Engineer: The target is a STAS domain-containing protein, with this sequence: MPFLKTGLAIPIFAINTDLEILKSNDTAKSVLAGAQTILDVIEEESRPKAVMNLLRFETIKALEINALSSSGNILLADLYVAWSEENIGEVLIVEKDKAVQKVSEQLNSLRSRLNDTNFELLEAKETAEELLHENIKLSSPFIEVTDTIALIPIYGGLDKTKTELIASTLSRRAYLSEVETLILDFTAVGHIEQSGLQGLESLLKVLQLLGFSVVIAGLHPQHVQEWNDMNFTLDIRFMKSLKSAMENLLAVQQT

The starting minibinder is: MIELIAALAMRQLRKGGSPEDQQRVIQGLKMLIEMLKEMKAEAGSSGFSEEEKRKINFVRVMLKLMLDYSKGNPEIQRYVKEALQVLDQ

The predicted pose of the binder on its target:
């Protein structure tokens, strides 16, 4: 009975009725060294189960056993056998889901590696990040650069909460101001959520309806497609940078 | 959003201006009225949250100021009064 070609990841054996290994593929040879019987590749506690089933000389479809790797590790596997009319058994040992075994090993490692110092540091970092986020959420900068131009820098993510905060700040600050032009500075924006884009669209519609000129500065190329997907007729100026926006707007003011 | 519209409409009215500026105020008031009606429909019998109540109170104050600043403009006064009526229902 021919063995499968090299390159298969499954150990394959040919055995006789005494369970002695007659041939094996390259994968089987790399897994186990010096094996004489198929029982040599089966962990001791699984051997009685394997013997009882193999000695029936019938086709076996997925007999769960523990196999031994060449490194001495125990591998959960399914055993398959088909017997020929010449009384040769073709045996396959198929390792079961390594992801489940890896998760179990990772959980045990985590328990043994739980270090109060490392865990406490992670918690402190997460707490500091939450407090920083709350401080940004409680304020939206509104920086009057001139009597008629204000700068609104946007940090981090653009979501519904951020656009509502900008709107709230504008409600309080623009009411008594002479500002005519708003610069929304996107230089530090990382992630833009769809709800943030929708809120921004609504904000821009109101601003333009009620007489503001709006400039978007520093929009990252990765966000350009998201802007192009917005379907509105707003007259929005886009500048590569805050510097370019300021240079353009200050030059216009002098005329 | 209702706060922003109210604040900017009052700002535009305080500045005064051209017939075009007055039309901007009217368009803002129309948008505000639609949004207030939508908020009331969504609130239903359960009423407004405390956050919504604060926003509505800010809008009410702005609308009352607009009555004073729009005495020479009957069309603006009509829309301001309509918006106040929506809040009072």
């Amino acid at each position: 009975m021919p063995f499968l070609k090299t390159g298969l990841a499954i150990p394959i054996f040919a055995i006789n009725t005494d369970l002695e290994i007659l041939k094996s593929n390259d994968t089987a040879k790399s897994v186990l060294a010096g094996a004489q019987t198929i029982l040599d590749v089966i962990e001791e506690e699984s051997r009685p189960k394997a013997v009882m089933n193999l000695l029936r000389f019938e086709t076996i479809k997925a007999l769960e056993i523990n196999a031994l790797s060449s490194s001495g590790n125990i591998l959960l596997a399914d055993l398959y056998v088909a017997w020929s009319e010449e009384n040769i058994g073709e045996v396959l040992i198929v390792e079961k889901d390594k992801a489940v075994q890896k998760v179990s090993e990772q959980l045990n490692s985590l328990r043994s590696r739980l270090n109060d110092t490392n865990f406490e540091l992670l918690e402190a970092k997460e707490t500091a990040e939450e407090l920083l986020h709350e401080n940004i959420k409680l304020s939206s900068p509104f920086i009057e650069v001139t009597d008629t131009i204000a700068l609104i820098p946007i940090y981090g993510g653009l979501d519904k909460t951020k656009t509502e905060l900008i709107a709230s700040t504008l409600s309080r600050r623009a009411y008594l101001s002479e500002v005519e032009t708003l610069i929304l500075d996107f230089t530090a924006v990382g992630h833009i959520e769809q709800s943030g884009l929708q809120g921004l669209e609504s904000l821009l519609k109101v601003l333009q309806l009620l007489g503001f000129s709006v400039v978007i500065a520093g929009l990252h190329p990765q966000h350009v497609q998201e802007w192009n997907d917005m379907n509105f007729t707003l007259d929005i100026r886009f500048m590569k940078s805050l510097k370019s926006a300021m240079e353009n707007l200050l030059a216009v003011q002098q005329t | 959003m209702i706060e922003l519209i109210a604040a900017l409409a009052m700002r535009q009215l305080r500045k005064g201006g051209s017939p075009e500026d007055q039309q901007r105020v009217i368009q803002g008031l129309k948008m505000l009225i639609e949004m207030l009606k939508e908020m009331k429909a969504e609130a239903g019998s359960s009423g407004f949250s405390e956050e919504e109540k604060r926003k509505i109170n800010f809008v009410r104050v702005m609308l009352k100021l607009m009555l004073d600043y729009s005495k020479g403009n009957p069309e603006i006064q009509r829309y301001v009064k309509e918006a106040l009526q929506v809040l009072d229902q």

Analyst: Every structure and outcome here is a computed prediction, with no lab measurement behind it.

Engineer: Tell me what R24->V does to predicted affinity for the target.

Analyst: Lowers it, by prediction. In the binder's second helix, R24 rests against target L209. Valine may be too short to take its place, but the candidate has no reliable pose to confirm that. The starting design remains the running best.

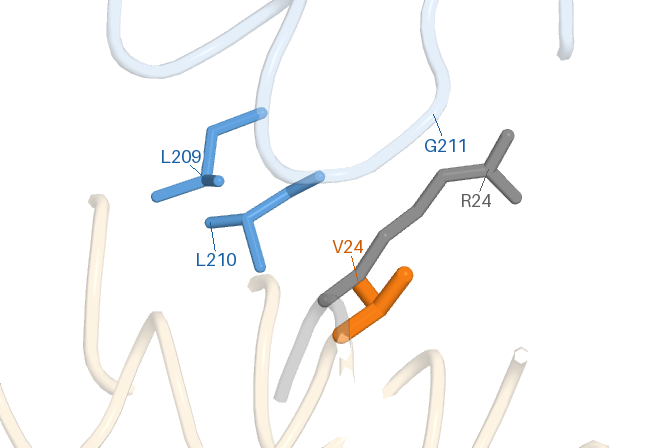
R24->V, with the old side chain gray, the new one orange, and target L209, L210 and G211 blue. Only one of the repeated predictions is pictured each time, with dashes for its possible hydrogen bonds; the text counts only contacts that most of the models share.

Engineer: Would ordering L8->K give me a better binder than I have now?

Analyst: No, a far worse one is predicted. L8, on the binder's first helix, nestles against target L210 and F212. With lysine the binder cannot be placed confidently, probably because burying a charge in that hydrophobic patch is costly. Leucine stays.

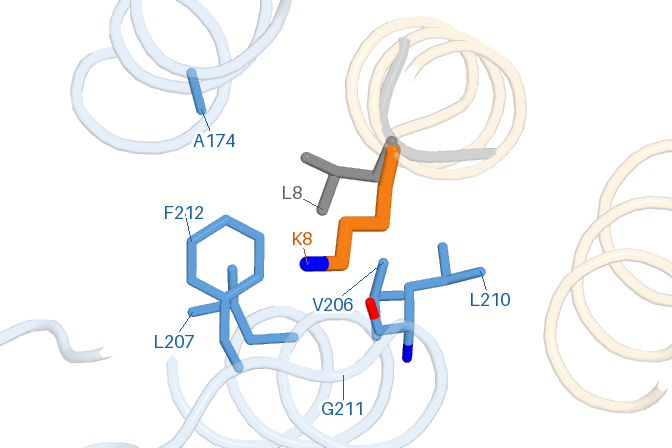
L8->K beside target A174, V206, L207, L210 and F212.

Engineer: Is the R14->Y candidate predicted to bind less well than the running best?

Analyst: No, comparable binding is expected. R14, in the first helix, hydrogen-bonds to the backbone of target Y175, whereas tyrosine lies against target P48. Ring packing on proline may offset the lost bond. With no gain, R14 stays.

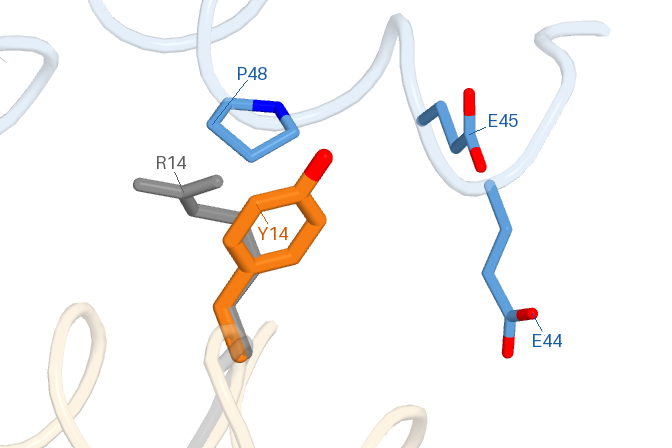
R14->Y with target E44, E45 and P48.

Engineer: Could you estimate whether A7->E + R11->M strengthens, weakens or preserves binding?

Analyst: Weakens it greatly, by this estimate, so neither is kept. On the first helix, A7 touches target S171, while R11 lies along target Y175 and F212 and hydrogen-bonds to the backbone of A174, S177 and V179. The candidate has no trustworthy pose. Glutamate may crowd a small space, and methionine cannot donate those bonds, but their effects cannot be separated.

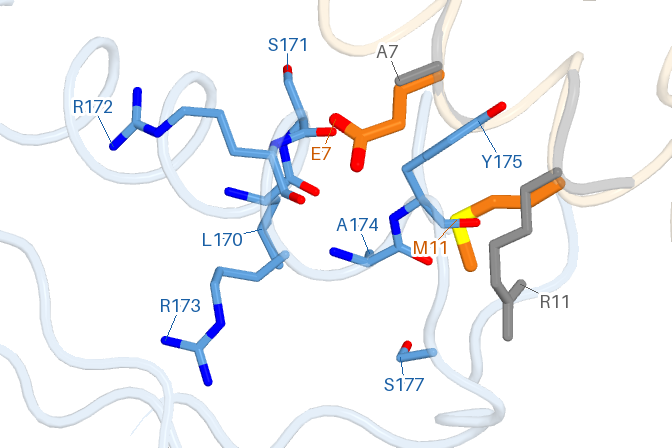
A7->E + R11->M near target S171, A174, Y175 and S177.

Engineer: Give me a call on M1->F + F58->V: keep, cut, or indifferent?

Analyst: Cut; predicted binding worsens. At the binder's N-terminus, M1 touches target S202, L203 and V206. Phenylalanine keeps only L203 of these and adds A167. In the third helix, F58 grazes target S171, whereas valine meets target L55. Binder M10 also picks up target P48, and binder R24 target G211. The rearranged contacts don't reveal which change does the harm.

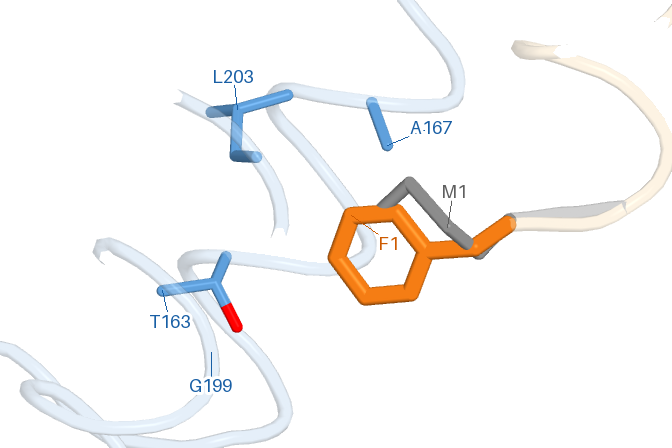
M1->F with target T163, A167, G199 and L203.

Engineer: Tell me what K81->R does to computed affinity.

Analyst: Leaves it about unchanged in the prediction. This fourth-helix position makes no lasting contact with the target as either residue, and the charge is the same. K81 stays.

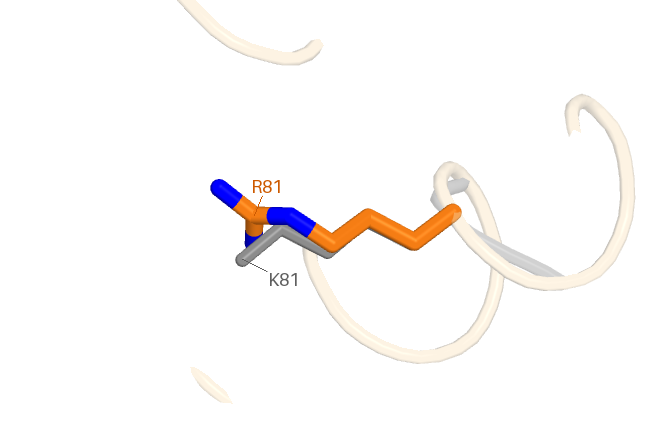
K81->R, with no target residue near enough to draw.

Engineer: Would ordering M31->Y give me a better binder?

Analyst: Yes, a better binder is predicted. M31, in the second helix, only brushes target V206 and L209, while tyrosine settles against K205 and V206. Its broad ring probably covers the valine and the lysine's hydrocarbon stem more fully. Binder R24 also gains target G211, and binder V61 gains target D18. This candidate becomes the running best.

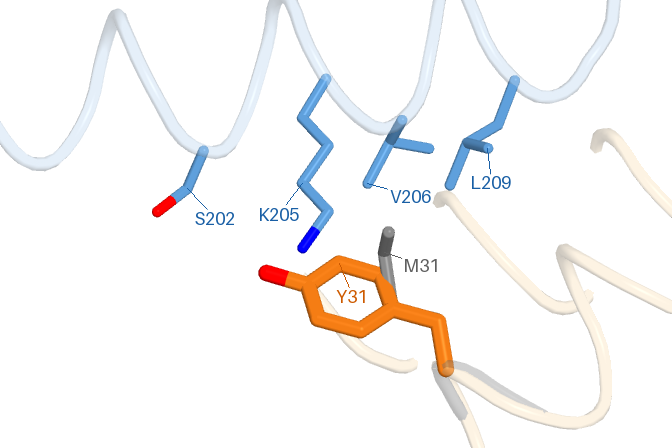
M31->Y beside target S202, K205, V206 and L209.

Engineer: Would R11->L be expected to bind less well than that running best?

Analyst: No, comparable binding is predicted. Leucine gives up arginine's backbone hydrogen bonds but sits against target A174, Y175 and F212. Its first-helix neighbors adjust: binder L8 gains target L207, L4 shifts its packing from target A167 and S171 to L203, and M10 loses target Y175. Nonpolar contact seems able to compensate for the bonds. That casts suspicion on A7->E in the earlier pair, though methionine and leucine need not behave alike. R11 stays.

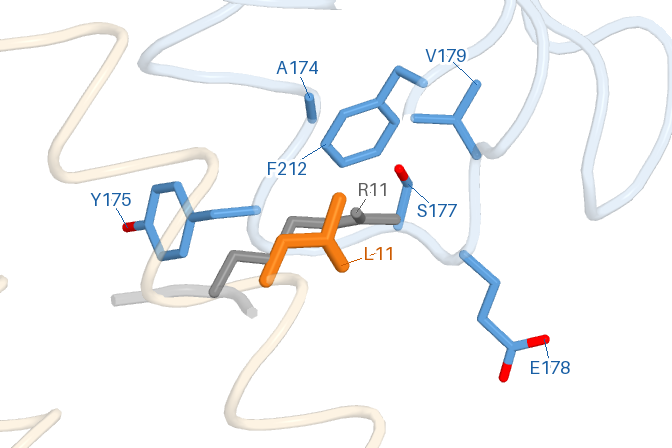
R11->L with target A174, Y175, S177, V179 and F212.

Engineer: What is your best estimate for L8->Q: does it strengthen, weaken or preserve binding?

Analyst: Weakens it sharply, by this estimate. Leucine's fit against target L210 and F212 gives way to an uncertain pose. Glutamine is neutral yet suffers as lysine does, suggesting that this patch rejects polarity even without a charge. L8 stays.

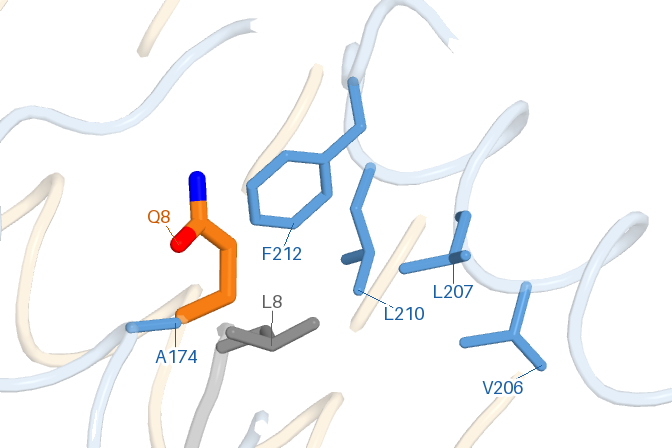
L8->Q among target A174, V206, L207, L210 and F212.

Engineer: Give me a call on R24->K: keep, cut, or indifferent?

Analyst: Cut; modelled binding worsens. R24 now lies across target L209, L210 and G211, which lysine only skims, although binder N57 gains target D18. Since the charge is preserved, the likely loss is the flat packing surface of arginine's guanidinium group.

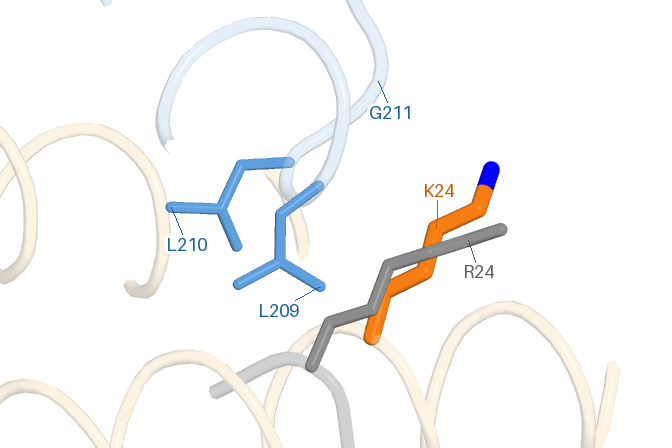
R24->K next to target L209, L210 and G211.

Engineer: Tell me what L8->I does to predicted affinity.

Analyst: Lowers it, as computed, so leucine stays. Isoleucine still meets target L210 and F212, but binder M1 loses target S202, L4 loses target A167, and R11 loses target F212. Branching closer to the backbone may unseat the first helix, so shape appears to matter alongside hydrophobicity.

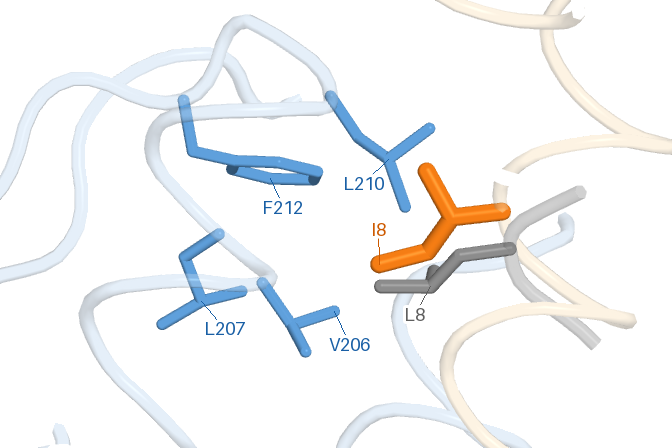
L8->I with target V206, L207, L210 and F212.

Engineer: Would ordering R24->H give me a better binder than I have now?

Analyst: Yes, the prediction is a better binder. Histidine keeps the contacts with target L209, L210 and G211 and adds a hydrogen bond to the L209 backbone. Binder Y31 also closes onto L209. A compact, flat ring that can donate a hydrogen bond seems to suit this end of the target helix, and neither valine nor lysine offers that combination. H24 joins Y31 in the running best.

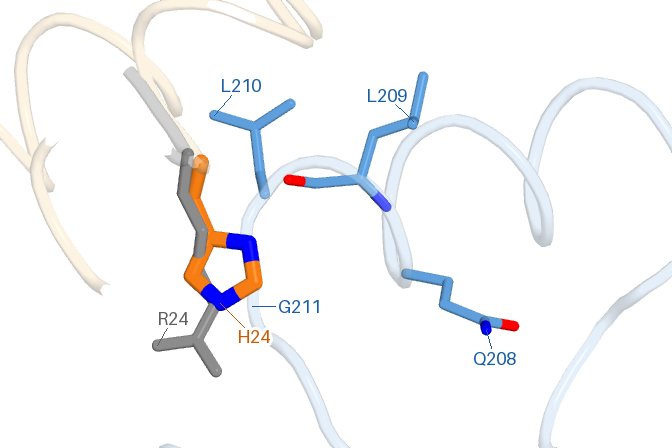
R24->H beside target Q208, L209, L210 and G211.

Engineer: Is L4->G predicted to bind less well than the running best?

Analyst: Yes, weaker binding is predicted. From the first helix, L4 spans target A167, L170, S171 and V206, while glycine scarcely reaches S171. Binder A7 loses S171 too, though binder L8 gains target S171 and A174, and binder M62 gains target V51. Glycine probably leaves a cavity and may loosen the helix. L4 stays.

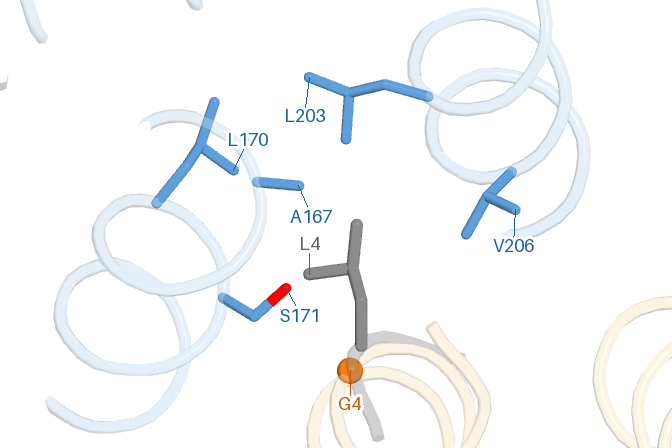
L4->G among target A167, L170, S171, L203 and V206.

Engineer: Could you estimate whether M1->N strengthens, weakens or preserves binding?

Analyst: Weakens it greatly, by this estimate. Methionine rests on target S202 and L203, whereas asparagine only hydrogen-bonds to S202. A polar bond competing with water is probably a poor trade for covering a leucine. M1 stays.

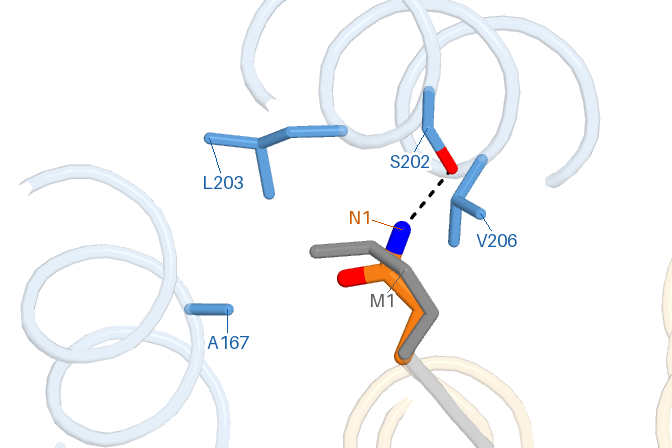
M1->N with target A167, S202, L203 and V206.

Engineer: Your call on G16->S: keep, cut, or indifferent?

Analyst: Indifferent; predicted binding is flat. Neither residue in this binder loop holds on to the target. Binder Q12 gains a hydrogen bond to the backbone of target L210, and binder V61 meets target L19, without evident benefit. G16 stays.

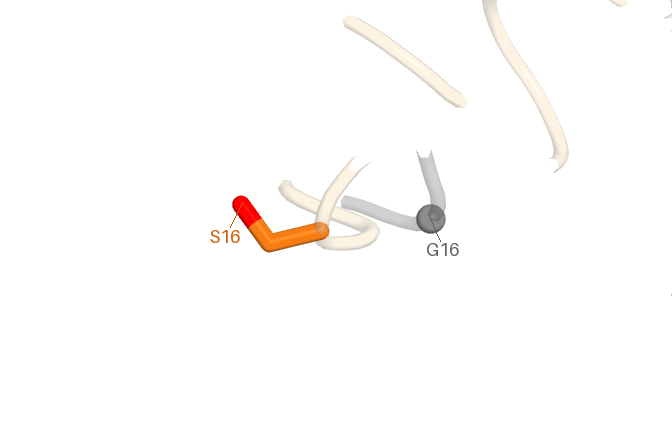
G16->S, with no target residue within drawing range.

Engineer: Tell me what K64->S does to modelled affinity.

Analyst: Lowers it a great deal, by prediction. K64, on the third helix, forms a salt bridge with target D18, while serine makes no persistent contact. Binder R14 also loses target P48, and H24 loses target L210 and G211, although M1 gains target V206 and L8 target L207. The long, positive side chain may tether the binder to this acidic loop and steady distant contacts. K64 stays.

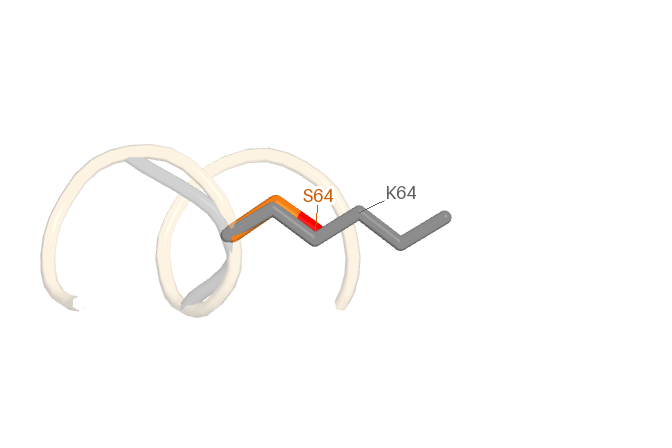
K64->S, with no target residue close enough to show.

Engineer: Would ordering Q12->R + V80->A give me a better binder?

Analyst: Yes, a better binder is expected, and both changes carry forward. Q12, in the first helix, only grazes target L210. Arginine hydrogen-bonds to that residue's backbone and forms a salt bridge with target E180. Binder R11 now pairs with E180 too, while binder A7 loses target Y175. Position 80, in the fourth helix, has no stable target contact before or after. The charge pairing is a plausible explanation, but neither change is tested alone.

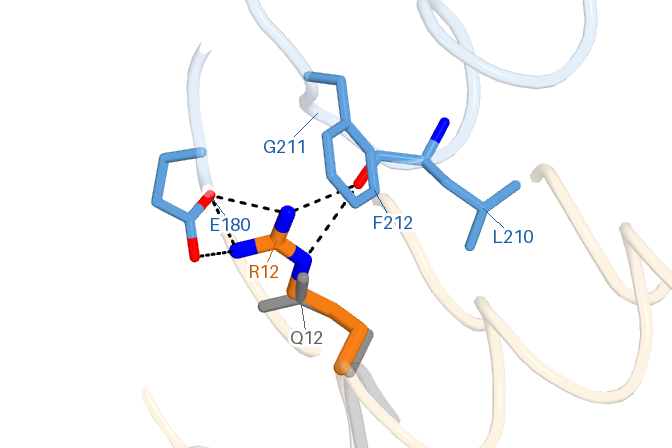
Q12->R with target E180, L210, G211 and F212.

Engineer: Which design is best overall?

Analyst: The one carrying Q12->R + R24->H + M31->Y + V80->A. It is predicted to bind far better than the start, with a confidently modelled interface.

Its sequence is: MIELIAALAMRRLRKGGSPEDQQHVIQGLKYLIEMLKEMKAEAGSSGFSEEEKRKINFVRVMLKLMLDYSKGNPEIQRYAKEALQVLDQ

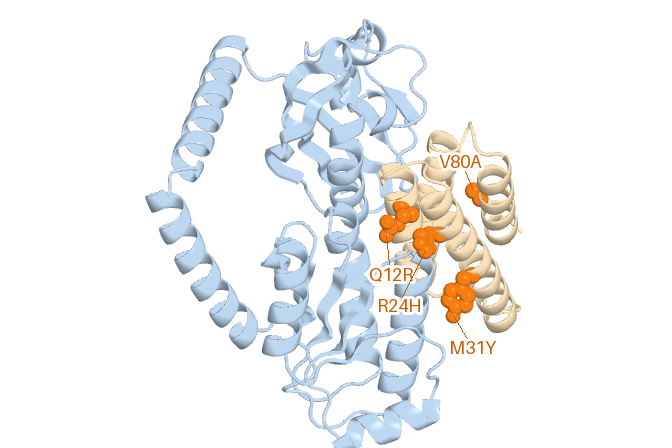
The final complex, with the target pale blue, the binder pale orange, and side chains that differ from the start as orange spheres.

Engineer: What does this target want from a binder?

Analyst: The predictions favor a nonpolar face on the binder's first helix: methionine at 1 against target L203, leucine at 4 between target L170 and V206, and leucine specifically at 8 against target L210 and F212. Position 11 accepts arginine or leucine against target Y175 and F212. On the second helix they favor flat rings, with tyrosine at 31 over target K205, V206 and L209, and histidine at 24 bonding to the L209 backbone.

They also favor positive side chains facing the target's acidic loops. In the final model, binder R11, R12 and K15 pair with target E180, binder R60 takes target D18, and binder K64 now pairs with target E20.

They disfavor polar replacements at binder positions 1 and 8, isoleucine at 8, glycine at 4, valine or lysine at 24, and serine at 64. A7->E + R11->M and M1->F + F58->V are disfavored as pairs, with each change's share unresolved.